Biochemist: How does an antibody grip a surface made largely of loops, where small nonpolar side chains and exposed backbone lie among charges of both signs? That is the problem at this site on bacterial 4-oxalocrotonate tautomerase.

The target sequence is: MPLVRIDIRKGKDAAYRTALGHAVHDALVAIGAPQDDRFQVIAEHDAAGLVYDPDYLGIHRTDDVVFVQITFNDTRTLEQKKALFKHIVENMARSPGVKPGDVLINLVEVKKENWSFGNGEMPYAT

The starting antibody Fv is: VH: EVQLVQSGAEVKKPGSSVKVSCKASGGSIASSVNSWVRQAPGQGLEWMGVISLYEQETNYAQKFQGRVTITADESTSTAYMELSSLRSEDTAVYYCARLVYGPRKKARFYWGQGTLVTVSS VL: NFMLTQPHSVSESPGKTVTISCTRSSGSIRRNKVQWYQQRPGSAPTTVIYENKKRPSGVPDRFSGSIDSSSNSASLTISGLKTEDEADYYCQSEDKFKLILVFGGGTKLTVL

Predicted structure:
């Protein structure tokens, strides 16, 4: 089960945000995530609320930066993570047209028992 | 469209092992879950186990625990089921089944054609 | 774990409607998605309903699925019965968090 956070600067429309959400979800599905496992927060920020380094590691970044954080179980392989990063970047470049250097991705791995999907229940716990 | 193609029928002696393959063809669809189900003559469907490539985990029905091993090779889109210590009551058609997600977010549950395994002395 | 119970057989005349039940023994039917499979004699099963009520391409719209929380059951409904609908039907559910699949015992549909 992935939980996704996408953070961008203000100035984009709903179609742009929808395309970002689709880009990440389709990438997760491409590495095997169930289709219905879609939980996303897409947030917009003014300039004071989203700060980036324009050339960290020599990678050029602009105000079109997209920060992607994905929380999921700690059972992914390195190869699944590589494919996921590649798919996200490729999907966002295709729609809504984000340059690869503007996409920053962080994965947060959790133990399965750290999930409650409602009612305080723990469906992974035995 | 996506097809699941299984390896051919096998005749085995008691005490031996069988390994059945299941290859997805038709190309671009990643599978999240690969399941194996068997059907003895005149009987219903019996679940054997599952592998989740997404979670990198397997689980086996208690009846088969210790005798079944389910694996997958993502580079060839092929899943495998190996059943050891065969007995005459293991004579059945063995099916692979996959929940496959297409590029338009349509999930389809596909069945292979089945593999007859006959265990006889 | 839970069990899925189906009637052993049902029958109905061509052109009529039949409903096949699938009752879950413990936990809510709503917690997991239900699939329905058709199996004709000598053939592999094929999916007629997935995710409670969705039809794969090529499955006629006279096949429908539903769930009912009050009876803790799923149902496959086939309207406008045709002789080619005569088959065994299996319901299936899962616990995707524990990687468990559960099949019903199957229902033989006879079209008289």
């Amino acid at each position: 089960m992935p939980l996704v956070r996408i953070d961008i600067r203000k100035g984009k429309d709903a179609a742009y945000r929808t395309a970002l959400g689709h880009a990440v979800h389709d990438a997760l599905v491409a590495i095997g995530a169930p289709q219905d496992d879609r939980f996303q927060v897409i947030a917009e920020h003014d300039a004071a609320g989203l700060v980036y380094d324009p050339d960290y590691l020599g990678i050029h970044r602009t105000d079109d930066v997209v920060f992607v954080q994905i929380t999921f179980n700690d059972t992914r392989t390195l190869e699944q993570k590589k494919a996921l990063f590649k798919h996200i970047v490729e999907n966002m470049a295709r729609s809504p047209g984000v340059k690869p250097g503007d996409v920053l991705i962080n994965l947060v791995e959790v133990k399965k028992e750290n999930w409650s999907f409602g009612n305080g229940e723990m469906p992974y716990a035995t | 469209e996506v097809q699941l193609v299984q390896s051919g029928a096998e005749v085995k002696k008691p005490g031996s092992s069988v390994k059945v393959s299941c290859k997805a063809s038709g190309g671009s669809i990643a599978s999240s879950v690969n399941s194996w189900v068997r059907q003895a003559p005149g009987q219903g469907l019996e679940w054997m186990g599952v592998i989740s490539l997404y979670e990198q985990e397997t689980n086996y029905a208690q009846k088969f625990q210790g005798r079944v091993t389910i694996t997958a090779d993502e580079s060839t889109s092929t899943a495998y089921m190996e059943l050891s210590s065969l007995r005459s009551e293991d004579t059945a058609v063995y099916y692979c089944a996959r929940l496959v997600y297409g590029p338009r977010k349509k999930a389809r549950f596909y069945w292979g054609q089945g593999t007859l395994v006959t265990v006889s002395s | 774990n839970f069990m899925l119970t189906q009637p052993h057989s049902v029958s109905e005349s061509p052109g009529k409607t039949v409903t096949i039940s699938c009752t879950r023994s413990s936990g809510s039917i709503r917690r997991n998605k239900v699939q329905w499979y058709q199996q004709r004699p000598g053939s592999a099963p094929t999916t007629v309903i997935y995710e409670n009520k969705k039809r794969p391409s090529g499955v006629p719209d006279r096949f429908s699925g539903s769930i009912d929380s009050s009876s803790n059951s799923a149902s496959l409904t086939i309207s406008g019965l045709k002789t080619e609908d005569e088959a065994d039907y299996y319901c299936q559910s899962e616990d995707k968090f524990k990687l468990i699949l559960v099949f019903g015992g199957g229902t033989k549909l006879t079209v008289l």

Structural biologist: All the structures and binding effects here come from computer prediction, not from laboratory measurement. Numbering runs sequentially along each chain and follows no antibody scheme. Binder residues carry VH or VL, and the rest belong to the target. Each candidate is made from the best design so far, the reference, and compared with it.

Biochemist: So, VH Y54W/Q56M: good idea or bad idea for binding?

Structural biologist: Bad idea; predicted binding drops. In the reference, VH Tyr54 in CDR-H2 lies against Ile31, Gly32, Ala33, Pro34 and Arg76, with its backbone hydrogen-bonded to Arg76 and Gln80. VH Gln56 rests on Thr77. The candidate cannot be placed reliably on the target. Tryptophan may be too bulky, but either mutation could be responsible.

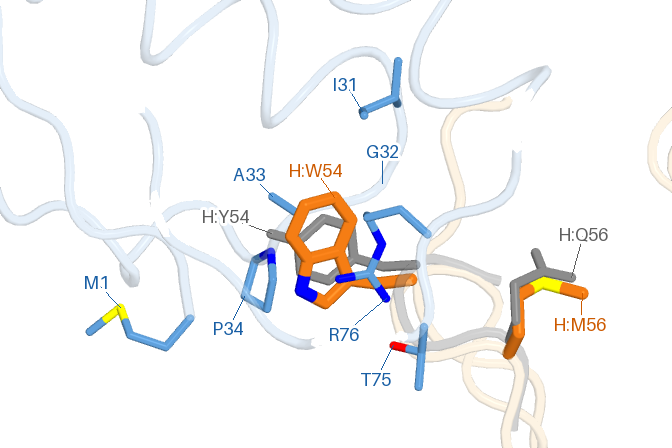
VH Y54W/Q56M beside target Ile31 to Pro34 and Arg76, with old side chains gray, new ones orange and target residues blue. These views use one predicted model apiece and draw its polar contacts as dashes; the description keeps to bonds found in a majority of the models.

Biochemist: Does VH Y54R/VL R31Y outperform the reference?

Structural biologist: No, it is predicted to underperform badly. It removes both the VH Tyr54 ring and the salt bridge from VL Arg31 to Glu121, and no dependable binding geometry emerges. An arginine near Arg76 could be repelled, though that is only an inference.

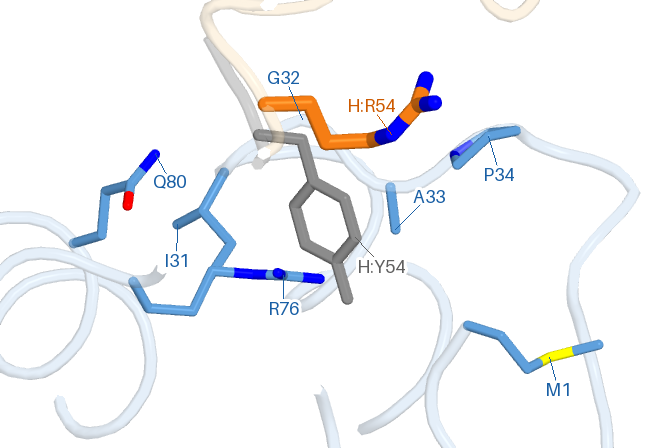
VH Y54R with target Ile31 to Pro34, Arg76 and Gln80.

Biochemist: Does VH Q56N still hold onto the target as well as before?

Structural biologist: Yes, and even better in the prediction, so it becomes the reference. Where glutamine leans on Thr77, asparagine hydrogen-bonds to Gln80 and the backbone of Thr75. Being one methylene shorter seems to put the amide within reach of polar partners. The gain comes despite losing the bridge between VL Arg31 and Glu121.

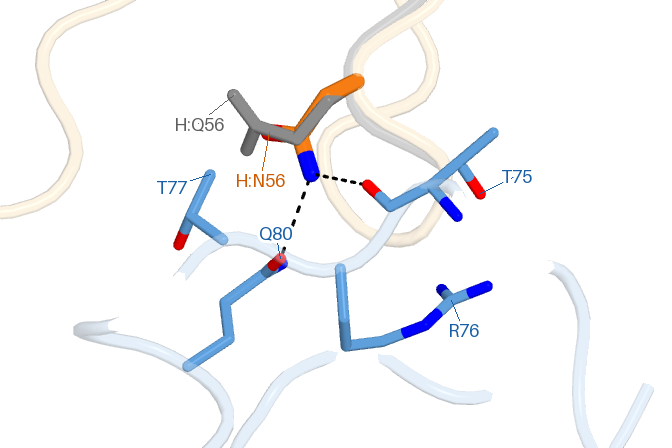
VH Q56N with target Thr75, Arg76, Thr77 and Gln80.

Biochemist: Is VL E51D likely to gain or lose affinity?

Structural biologist: Likely neither; computed affinity holds, and the reference stays. VL Glu51 in CDR-L2 sits close to the similarly negative Asp36, and so does aspartate. Shortening the side chain presumably leaves the repulsion in place.

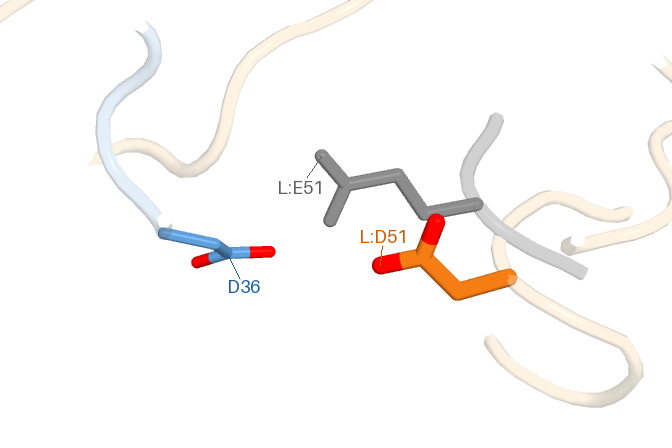
VL E51D with target Asp36.

Biochemist: Evaluate VH Y54D/VL F97L: better binder, worse binder, or equivalent?

Structural biologist: A worse binder, as modelled. VH Asp54 gains a salt bridge with Arg76 and still touches Gly32 and Ala33, but gives up Ile31 and Pro34. In CDR-L3, VL Leu97 meets Phe117, Pro123 and Tyr124 as phenylalanine does, while VL Lys98 loses its hydrogen bond to the Pro123 backbone. The new charge pair apparently cannot make up for replacing both aromatic rings.

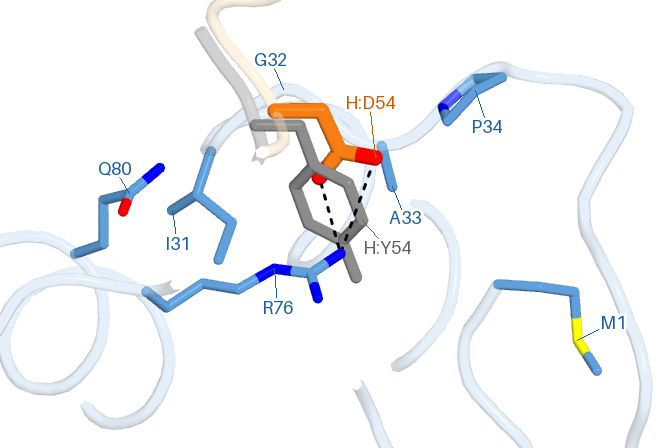
VH Y54D with target Ile31 to Pro34, Arg76 and Gln80.

Biochemist: And VH K106P/VL E94Y, good idea or bad?

Structural biologist: Good idea; predicted affinity rises, and both mutations carry forward. VH Lys106 in CDR-H3 only grazes Gln35, and proline has no lasting target contact. Neither residue at VL 94 in CDR-L3 has one either. Elsewhere, the VH Gly102 backbone now hydrogen-bonds to Gln35, VH Glu57 settles against Lys112 and VL Lys96 against Pro34, while VH Tyr101 stops leaning on Gln35. Proline restricts the backbone and might steady the loop, but the credit cannot be divided between the mutations.

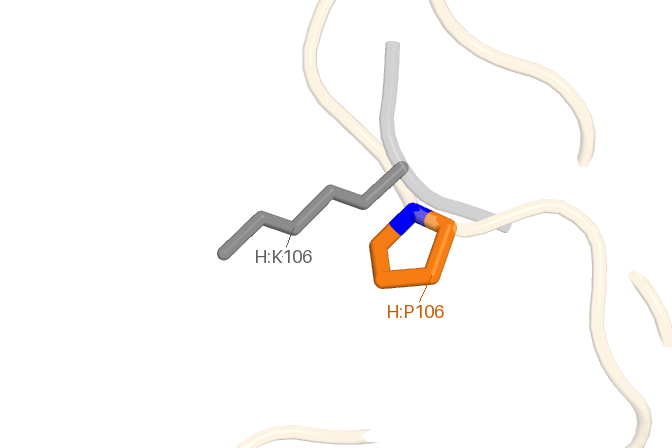
VH K106P, with the old binder laid onto the new pose and no target residue near enough to draw.

Biochemist: Does VH Y54H outperform this reference?

Structural biologist: No, it is expected to underperform. Histidine hydrogen-bonds to Arg76 and the backbones of Ile31 and Gly32, but its packing shrinks to Gly32 and Ala33. Polar groups must shed water before pairing, so those bonds may repay less than tyrosine's broad coverage.

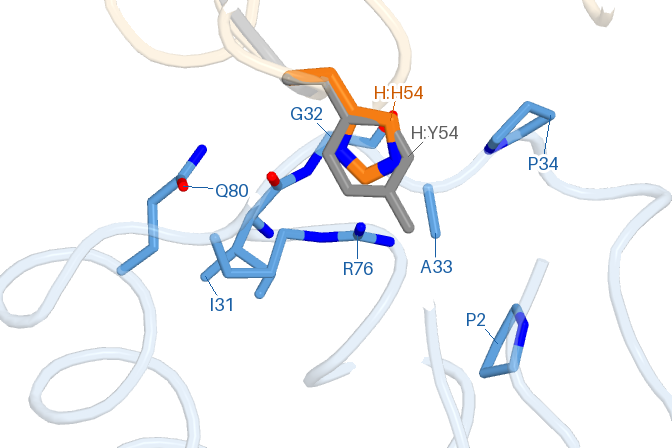
VH Y54H with target Ile31 to Pro34, Arg76 and Gln80.

Biochemist: With VH G102I, does the antibody hold on as well as before?

Structural biologist: Yes, the prediction has it holding on better, and this becomes the reference. The CDR-H3 residue keeps the same backbone hydrogen bond to Gln35, and the gains appear elsewhere. VH Pro103 meets Ala30, VH Arg104 lies against Asp26, and VL Lys54 forms a salt bridge with Asp36. The VH Lys105 backbone releases Gln35, and VL Lys96 leaves Pro34. Replacing flexible glycine with a branched residue plausibly favors a loop shape that fits the target's helix.

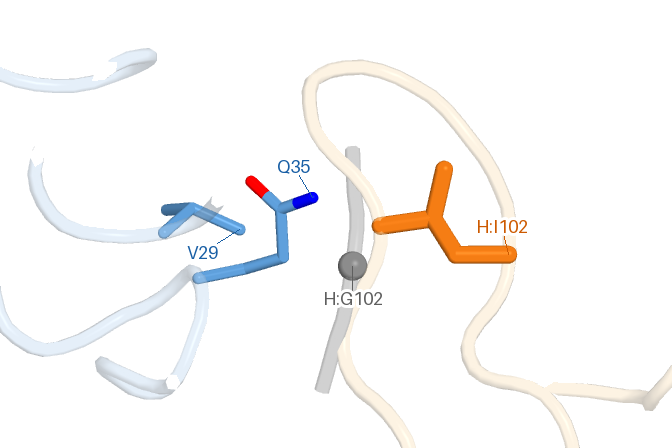
VH G102I with target Val29 and Gln35.

Biochemist: Assess VH S31K/Y101A: is it likely to gain or lose affinity?

Structural biologist: It is predicted to lose a great deal. VH Ser31 in CDR-H1 touches the target's Ile31 and hydrogen-bonds to its backbone; lysine keeps only the touch. VH Tyr101 covers Ala33 and Pro34, whereas alanine merely brushes Val29, Gly32 and Ala33. The VL Lys54 bridge goes too, as does a bond from VL Lys98 to the Ala125 backbone. Removing the ring probably leaves a gap, although the lysine may contribute.

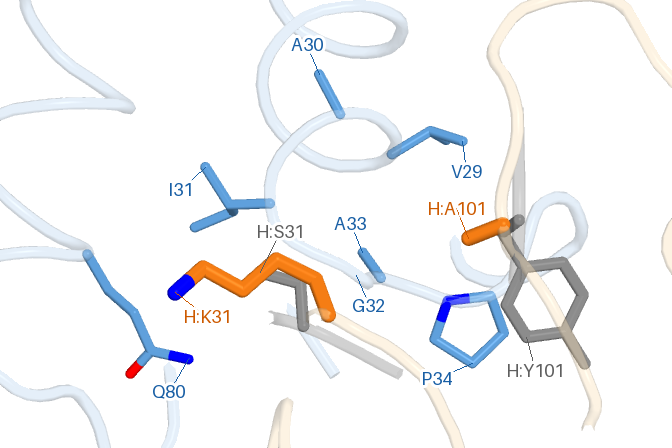
VH S31K/Y101A with target Val29 to Pro34 and Gln80.

Biochemist: Is VH Y54F/VL F97L better, worse, or equivalent?

Structural biologist: A far worse binder in the prediction, and the contacts explain little of it. VH Phe54 keeps tyrosine's contacts and adds Pro34, which tyrosine no longer reaches in this reference. VL Leu97 keeps the same partners, while VL Lys98 trades the backbones of Pro123 and Ala125 for that of Thr126. The missing hydroxyl, the missing VL ring, or both could matter.

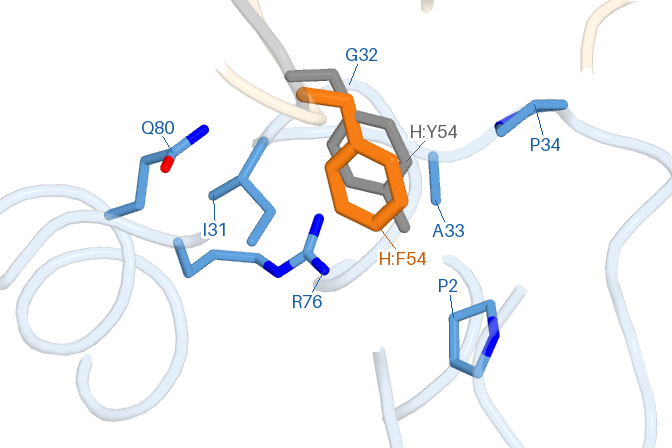
VH Y54F with target Ile31 to Pro34, Arg76 and Gln80.

Biochemist: How about VH N56L/Y101I: good idea or bad?

Structural biologist: Bad idea; modelled binding drops steeply. Leucine cannot make the VH Asn56 hydrogen bonds to Thr75 and Gln80, and isoleucine lacks the flat face that VH Tyr101 offers Ala33 and Pro34. That is chemical reasoning only, since this candidate's placement is too uncertain to reveal new contacts.

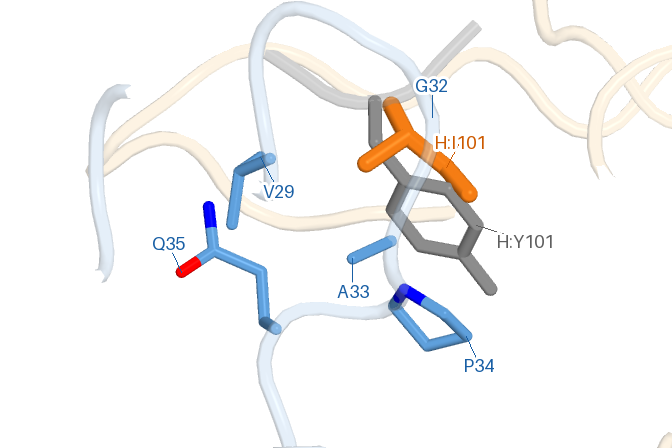
VH Y101I with target Val29 and Gly32 to Gln35.

Biochemist: Does VH S31I bind better than the reference?

Structural biologist: No, it is computed to bind less well. Serine's packing and hydrogen bond with the target's Ile31 disappear, and the replacement finds no stable partner. VL Lys54 also loses Asp36. A small hydroxyl seems better suited to this exposed backbone than extra hydrocarbon.

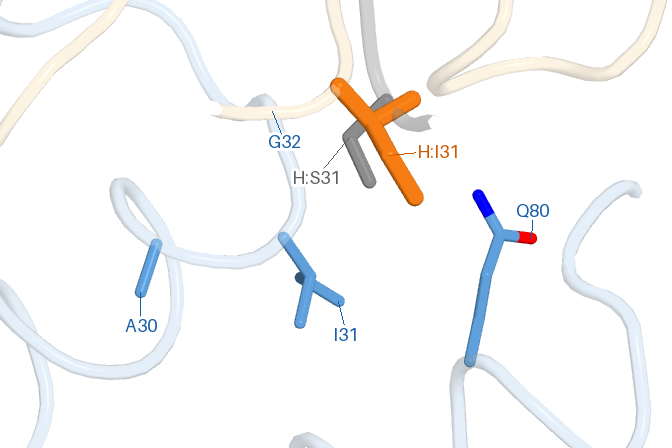
VH S31I with target Ala30, Ile31, Gly32 and Gln80.

Biochemist: Does VH Y101V/P103N hold on as well as the reference?

Structural biologist: No, its predicted hold is much weaker. VH Val101 gives up Ala33 and Pro34 and hardly reaches Val29. VH Pro103 sits against Asp26, Val29 and Ala30, whereas asparagine only skims Asp26 and Val29. VH Ser31 loses the target's Ile31, and VL Lys54 loses Asp36. Together the mutations seem to strip CDR-H3 of its nonpolar footing.

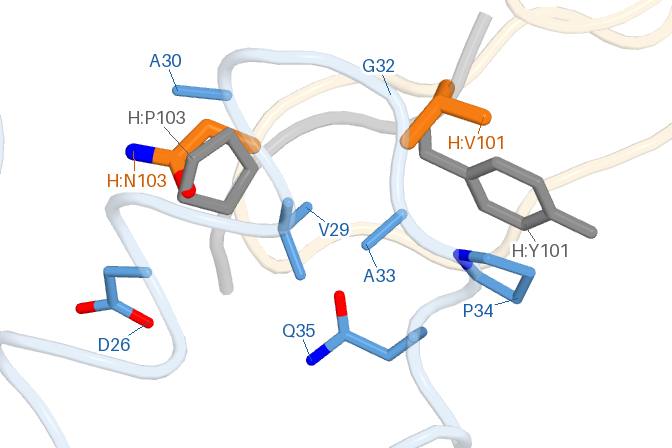
VH Y101V/P103N with target Asp26, Val29, Ala30, Ala33 and Pro34.

Biochemist: Would you expect VL R30G to gain or lose affinity?

Structural biologist: It is expected to lose affinity. Neither arginine nor glycine at this CDR-L1 position consistently touches the target. VL Lys96 regains Pro34, but VL Lys54 loses Asp36 and VL Lys98 loses Ala125. The effect looks indirect, perhaps through a looser loop.

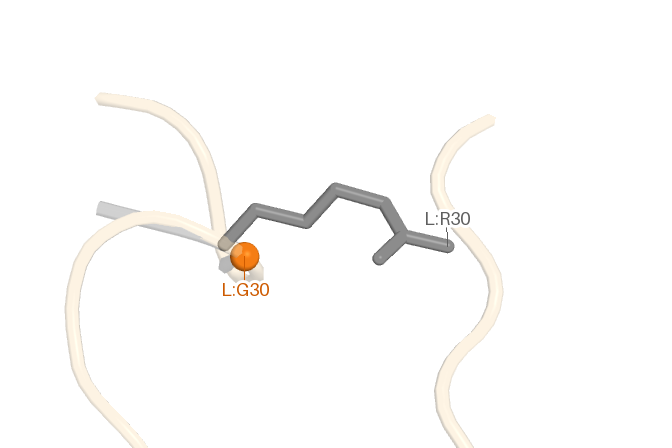
VL R30G, with no target residue near enough to draw.

Biochemist: Evaluate VH Y54M: better, worse, or equivalent?

Structural biologist: A worse binder, by prediction. Methionine keeps only the packing against Gly32 and the backbone bond to Gln80, leaving Ile31, Ala33 and Arg76. VL Lys98 also releases Ala125. A flexible nonpolar chain apparently cannot stand in for tyrosine.

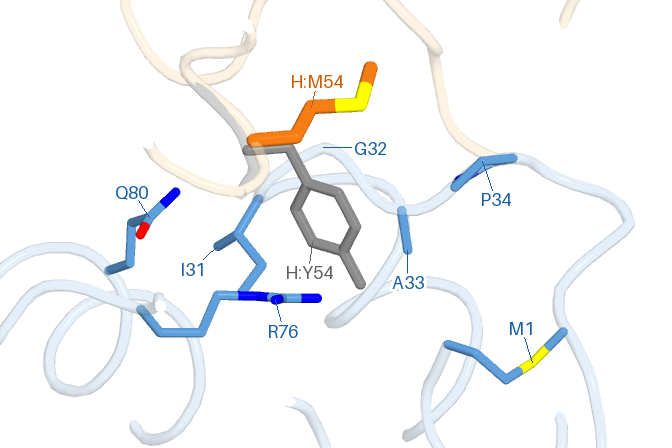
VH Y54M with target Ile31 to Pro34, Arg76 and Gln80.

Biochemist: Which candidate comes out best overall?

Structural biologist: The one carrying VH Q56N/G102I/K106P and VL E94Y. It is predicted to bind far better than the start, with a confidently modelled interface.

Its sequence is: VH: EVQLVQSGAEVKKPGSSVKVSCKASGGSIASSVNSWVRQAPGQGLEWMGVISLYENETNYAQKFQGRVTITADESTSTAYMELSSLRSEDTAVYYCARLVYIPRKPARFYWGQGTLVTVSS VL: NFMLTQPHSVSESPGKTVTISCTRSSGSIRRNKVQWYQQRPGSAPTTVIYENKKRPSGVPDRFSGSIDSSSNSASLTISGLKTEDEADYYCQSYDKFKLILVFGGGTKLTVL

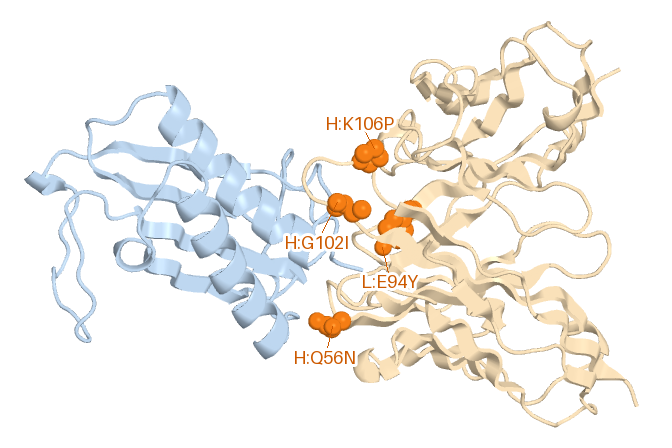
The whole final complex, target pale blue and binder pale orange, with side chains that differ from the start as orange spheres.

Biochemist: What does this target want from a binder?

Structural biologist: The predictions favor tyrosines at VH 54 and VH 101 over the stretch from Ile31 to Pro34, and short polar side chains, VH Ser31 and VH Asn56, against exposed backbone. In CDR-H3 they favor residues that limit flexibility: VH Ile102, VH Pro103, and VH Pro106 in company with VL Tyr94. VL Phe97 covers the patch around Phe117 and Tyr124. The evidence for VH 101, VH 103 and VL 97 also comes only from paired mutations.

Around that core, the modelled charges are largely complementary. VH Glu55 and VH Glu57 face Arg76 and Lys112, VH Arg104 faces Asp26, VL Lys33 and VL Lys54 face Asp36, and VL Lys96 faces Asp37.

The predictions argue against replacing the interface aromatics, even conservatively, against swapping small hydrogen-bonding residues for hydrocarbon, and against putting glycine at VL 30 just because its arginine makes no lasting contact.